A methionine on a helix of ribosomal-protein-alanine N-acetyltransferase from Thermoprotei lies among leucines, forming a hydrophobic patch that a 93-residue minibinder is modelled to cover. All structures and binding outcomes here are computed, not measured.

Target sequence: MLRIRRAKPSDMEKVAVLEEKCFRYPYPRTLLHMLCALYPELFLVAELGNEVVGYVSAVVKRGDVGHIVSICVDPQYRRRGVGKRLMQEVERVLVELFGVKSIRLEVRVSNIPAINLYKSLGYRIVDKLRNYYPDGEDAYVMYKNVKE

Starting binder: MKVRVVLVLSDNDDVEAEMEEEKFEELLREVVRVLRELGYRVVRASSGDVPPGARPVLQYVKRDGDKISRFVVYYEPSTGKYVIVQNFEARAQ

Modelled complex:
Amino acid sequence: MLRIRRAKPSDMEKVAVLEEKCFRYPYPRTLLHMLCALYPELFLVAELGNEVVGYVSAVVKRGDVGHIVSICVDPQYRRRGVGKRLMQEVERVLVELFGVKSIRLEVRVSNIPAINLYKSLGYRIVDKLRNYYPDGEDAYVMYKNVKE
Amino acid sequence: MKVRVVLVLSDNDDVEAEMEEEKFEELLREVVRVLRELGYRVVRASSGDVPPGARPVLQYVKRDGDKISRFVVYYEPSTGKYVIVQNFEARAQ
């Protein structure tokens, strides 16, 4: 059974392994620990059985804007709704606990599956940042209004 | 007692939070342990790593061939904040 819960510091080793599976330029374990400590309510892991199979991290900017910093699902567990569940839960916490009015993220312009997921959750492309990633790829800025 | 902490994600992006001083100290101890596991070493303070007027708290460096990675924590008396800087980029997937 898939469960979403707050991460613990002891999860960061597993999250670091997931980072390397998901990203060309994975976050270092030190950054993961800091994100988990600064916004523990917004650093969530997905568990299947006792296995951590994905995570999401978010922060709050200026009190009104939620910012999805990173989301990753183990490639072996993709297309099973894990990413959607992670996004839904972190959005719920951003809205209910932090009262954000909007949520923002950046995504590689080439990452069509992620873009489609975010669109299905109500995000829209609102900007493009040139040469955003270390390899020179552009990012889309995607944005969702929270109507409450 | 609470402390204010700034995590620098990139040139135009940072994250600010408040946390209990005890929790911040625990975070720093955990981070130091991880830095040592990753092969970082403590260095003497040098110019350029810490802004003028700031007080260094942690300075760790790792050498990977020609690349030097840094992890720095300093306190800015002018803002009353602890600032954490490391080489990384903030991004969603």

Each design makes one replacement in the reference, meaning the best binder so far, and is compared with it.

## Design 1

Binder L27, in the first helix, rests against target M34 and A37. What does L27->W do?

Prediction: The design is expected to be a weaker binder, and the start remains the reference. Tryptophan hydrogen-bonds to the M34 backbone and touches target A37 and L38, but the binder sits differently, probably to accommodate the bulky ring.

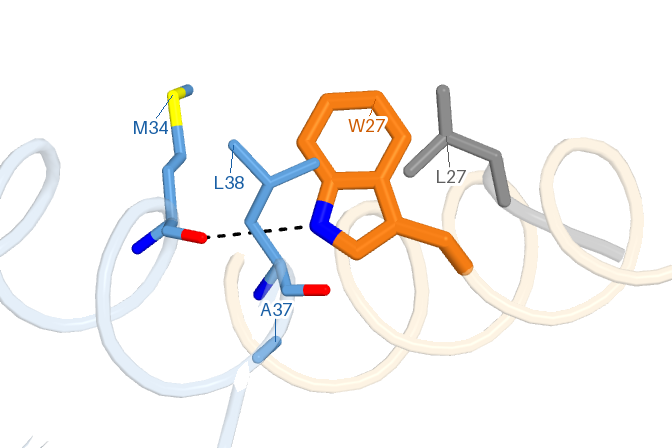
L27->W with the old binder laid onto the new pose, showing the old side chain in gray, the new in orange, and target M34, A37 and L38 in blue. Here and below, any dashes link polar atoms that lie close in one sampled model; the text goes by what most predictions agree on, which may be fewer bonds.

## Design 2

On the same helix, binder E37 forms a salt bridge with target R29 but lies near the like-charged target E13. How does E37->Q fare?

Prediction: Predicted affinity is lower, so E37 stays. Glutamine finds no lasting contact and the pose shifts. The attraction to R29 apparently outweighs any repulsion from E13.

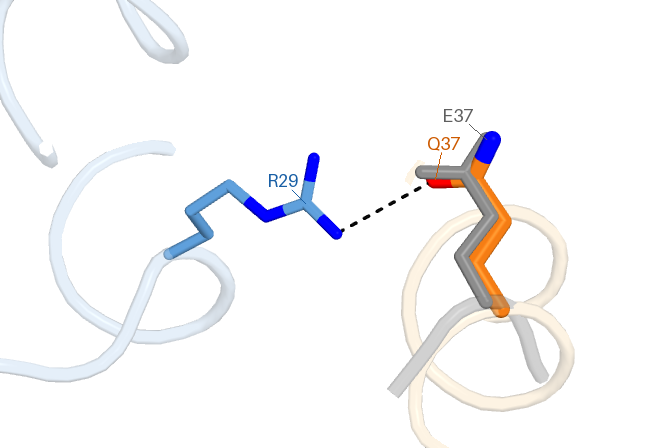
E37->Q beside target R29.

## Design 3

Binder L35, also helical, leans on target T30. What follows from L35->T?

Prediction: The replacement is predicted to be deleterious and is dropped. The binder cannot be placed reliably, so new contacts are unknown. Threonine is shorter, more polar and less suited to a helix, any of which could matter.

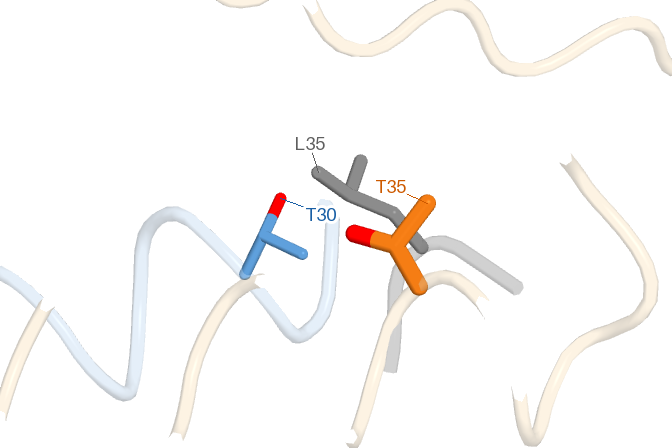
L35->T with target T30.

## Design 4

Binder R91, in the C-terminal loop, lies against target Y133. Does R91->K change anything?

Prediction: Predicted binding is improved, and this becomes the reference. Lysine contacts target Y132 and hydrogen-bonds to its backbone, while binder M19 gains contact with target A37. The slimmer side chain keeps the positive charge and may fit this target loop better.

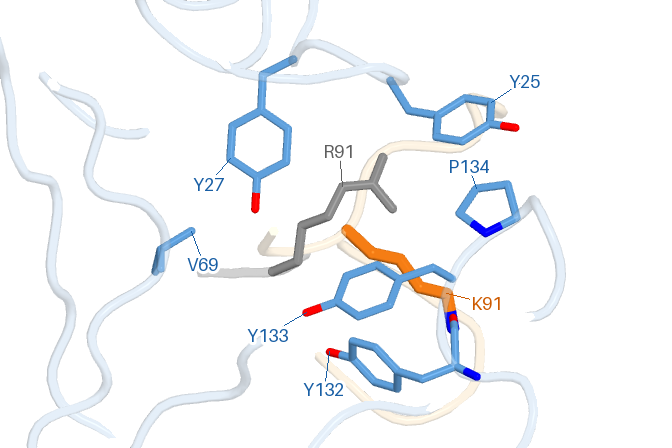
R91->K among target Y25, Y27, V69, Y132, Y133 and P134.

## Design 5

Binder E30, in the first helix, only grazes target H33. What is the effect of E30->L?

Prediction: Predicted affinity is much lower, and E30 is retained. No dependable pose emerges. The faint original contact does not explain the loss; glutamate may instead support the binder's own helix or its charge balance.

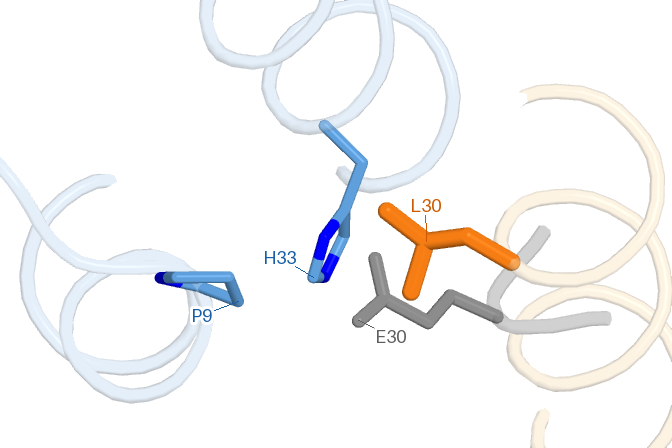
E30->L with target P9 and H33.

## Design 6

Binder V15, in the second strand, nestles against target Y39 and V59. How does V15->W compare?

Prediction: A far weaker binder is expected, so the reference stands. Tryptophan keeps both partners and adds target L38. However, binder E16 loses its backbone hydrogen bond to Y39, and binder V5 and M19 part from target L38 and A37. The large ring probably pries the strand away.

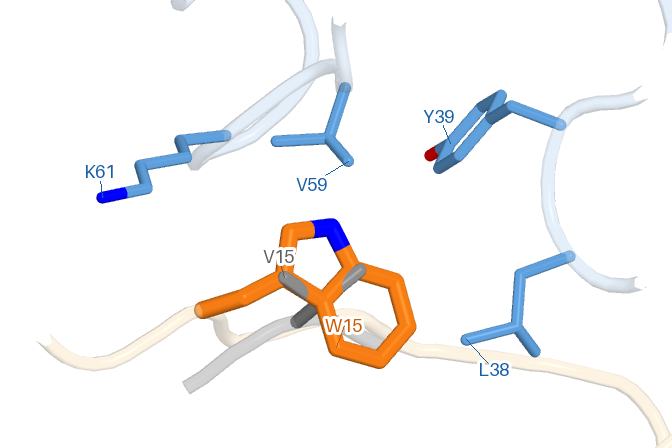
V15->W near target L38, Y39, V59 and K61.

## Design 7

Binder L35 still meets target T30 from the helix. What happens with L35->Y?

Prediction: Predicted binding is sharply reduced, and leucine stays. Tyrosine touches T30, but binder V31 no longer does. Binder K91 also loses its packing against target Y132, and binder A92 its backbone hydrogen bond to target Y133. With threonine disfavored too, this position seems to suit a medium-sized aliphatic side chain.

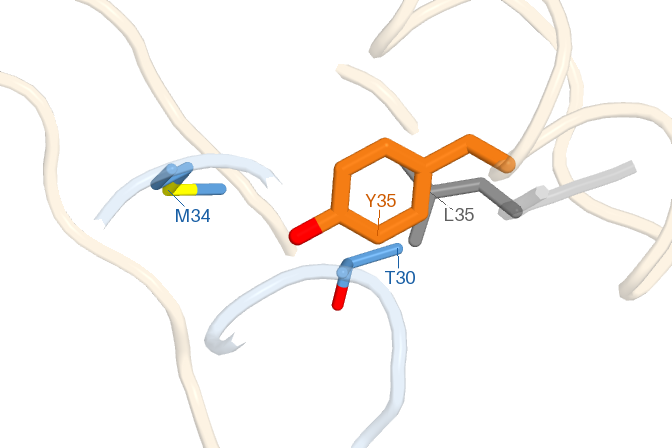
L35->Y beside target T30 and M34.

## Design 8

Binder F71, in the fourth strand, presses on target M34. Where does F71->L lead?

Prediction: Predicted affinity is higher, and L71 joins K91 in the reference. Leucine only brushes M34, while binder V5 and F88 lose contact with target L38 and L31, respectively. These contacts do not explain the gain, though a smaller side chain might let the surfaces settle more comfortably.

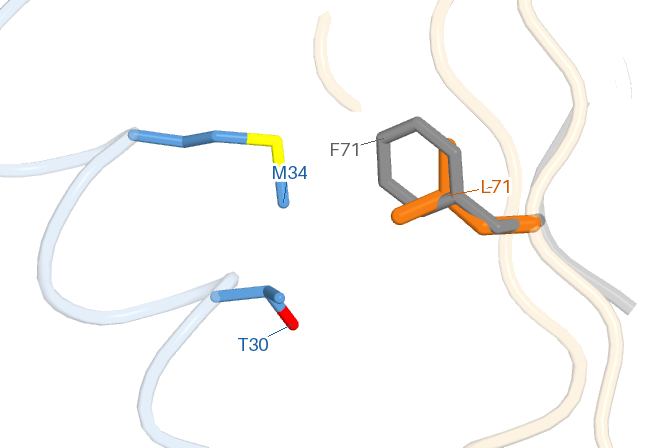
F71->L with target T30 and M34.

## Design 9

Binder D14, in the second strand, makes marginal contact with target K61. Does D14->E matter?

Prediction: The replacement is predicted to be neutral and is not carried forward. Glutamate hardly reaches K61 either, and binder M19 and L27 lose contact with target A37 and H33. Extra length seems to offer little here.

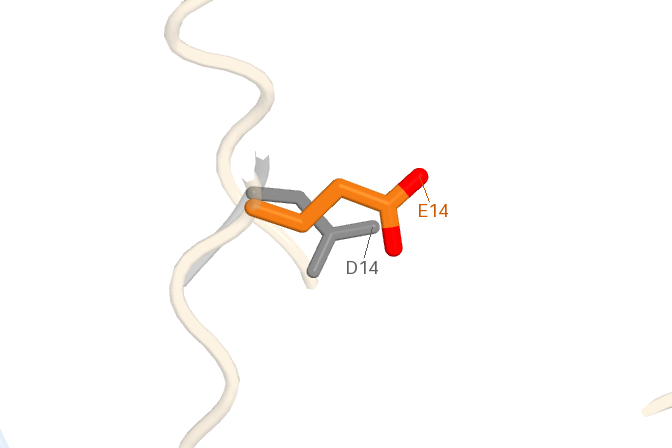
D14->E, with no target residue close enough to draw.

## Design 10

Binder F88, in the C-terminal loop, now sits against target P28. What comes of F88->V?

Prediction: Predicted binding is essentially unchanged, and the reference keeps F88. Valine has no consistent partner, and binder L27 loses target H33. The ring's contact therefore appears to contribute little in this reference.

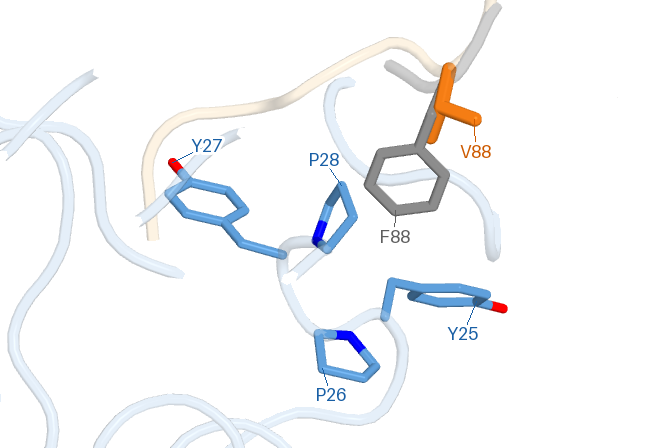
F88->V alongside target Y25, P26, Y27 and P28.

## Design 11

The binder's own L38, in the first helix, has no stable contact with the target. How does L38->E perform?

Prediction: This design is expected to be a stronger binder and becomes the reference. E38 forms a salt bridge with target R29, and binder F88 gains contact with target Y27. The likely benefit is that an idle position now joins binder E37 in complementing the arginine's charge.

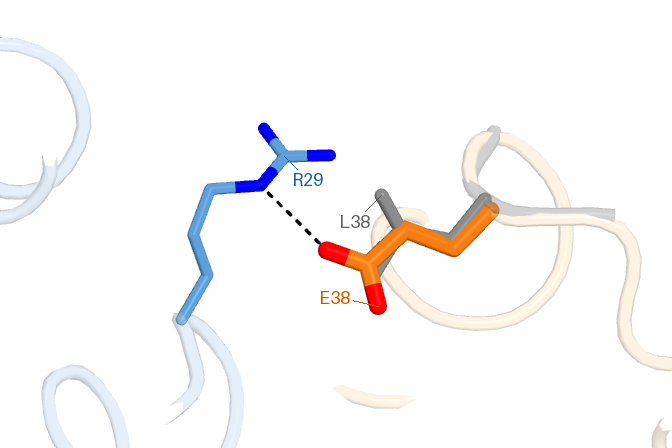
L38->E beside target R29.

## Design 12

Binder R33, in that helix, places its positive charge near target R29. What does R33->H bring?

Prediction: Predicted affinity is about the same, so R33 remains. Histidine removes the close pairing of like charges but makes no persistent contact. The repulsion was perhaps mild, as it can be between flexible side chains in water.

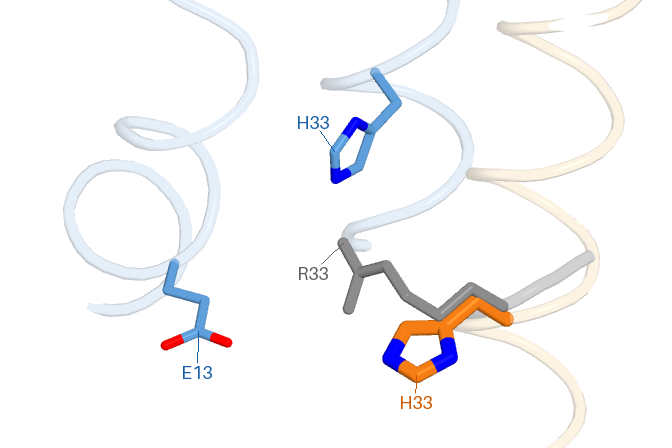
R33->H with target E13 and H33.

## Design 13

Back on the second strand, binder D14 still skims target K61. What results from D14->T?

Prediction: Predicted binding is effectively unchanged, and the reference holds. Threonine touches K61 just as lightly, while binder F88 loses target Y27 and binder Q93 loses its hydrogen bond to target S70. Together with the glutamate variant, this suggests that neither exact length nor charge is critical here.

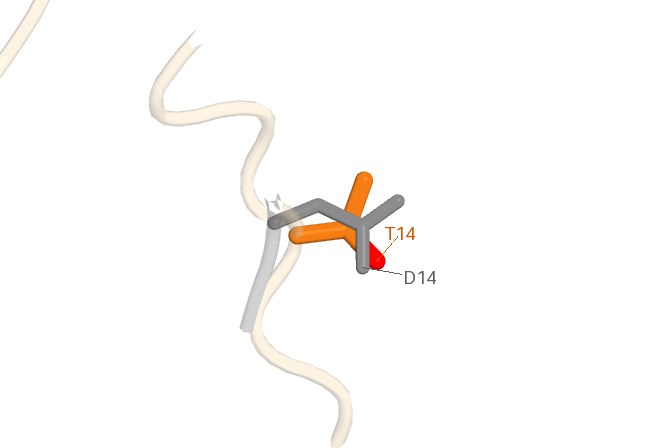
D14->T, with no target residue near enough to show.

## Design 14

Binder V31, in the first helix, abuts target T30. How does the complex respond to V31->K?

Prediction: The replacement is predicted to be strongly deleterious and is discarded. No trustworthy pose is obtained. A long, charged side chain probably cannot fit or stay hydrated where valine lay against the target helix.

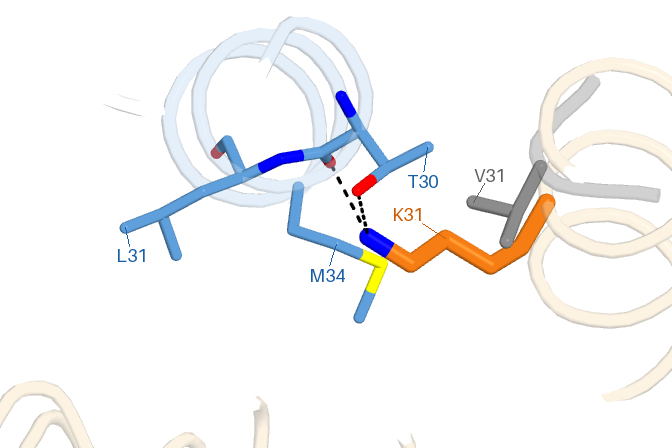
V31->K with target T30, L31 and M34.

## Design 15

Binder A17, in the second strand, tucks against target L38 and Y39. What is the outcome of A17->E?

Prediction: Predicted affinity is far lower, so alanine stays. Glutamate keeps both partners and hydrogen-bonds to Y39, and binder V31, V34 and Q86 gain contacts with target M34, H33 and P28. Yet binder E16 loses its backbone hydrogen bond to Y39, and binder M19 and L27 lose target A37 and H33. As with V15->W, added bulk may displace the strand, here with the further cost of a charge beside hydrophobic residues.

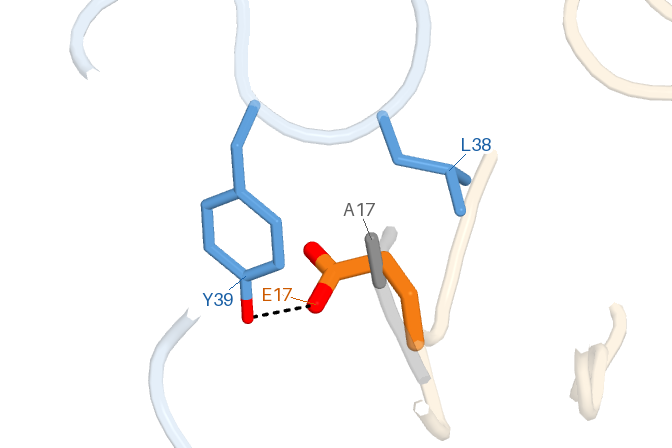
A17->E beside target L38 and Y39.

## The resulting binder

The best overall is design 11, carrying R91->K + F71->L + L38->E. Its predicted affinity is far higher than that of the start, and its interface is modelled with confidence.

Final binder: MKVRVVLVLSDNDDVEAEMEEEKFEELLREVVRVLREEGYRVVRASSGDVPPGARPVLQYVKRDGDKISRLVVYYEPSTGKYVIVQNFEAKAQ

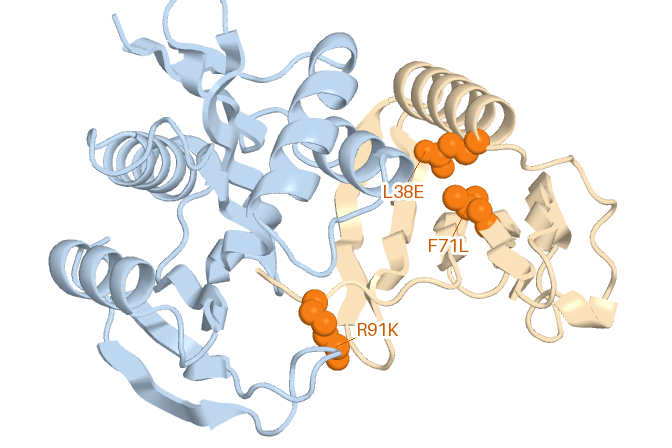
The whole final complex, with the target pale blue, the binder pale orange, and side chains that differ from the start as orange spheres.

## What this target wants

The predictions favor moderately sized aliphatic side chains against the target helix spanning T30 to L38. Binder L7, L27, V31, V34, L35 and I84 cover it, and leucine is preferred to phenylalanine at position 71. Nearby, acidic residues at binder positions 37 and 38 are favored as partners for target R29.

On the binder's second strand, compact V15 and A17 appear to preserve the backbone hydrogen bond from E16 to target Y39, while binder D13 pairs with target K61. In the binder's terminal loop, lysine is preferred to arginine at position 91, beside target Y132 and Y133, and binder A92 and Q93 add modelled hydrogen bonds.

Binder positions 14, 33 and 88 tolerate the replacements tried. The predictions argue against large aromatics at binder positions 15, 27 and 35, threonine at 35, charged side chains at 17 and 31, leucine at 30, and removing the charge at 37.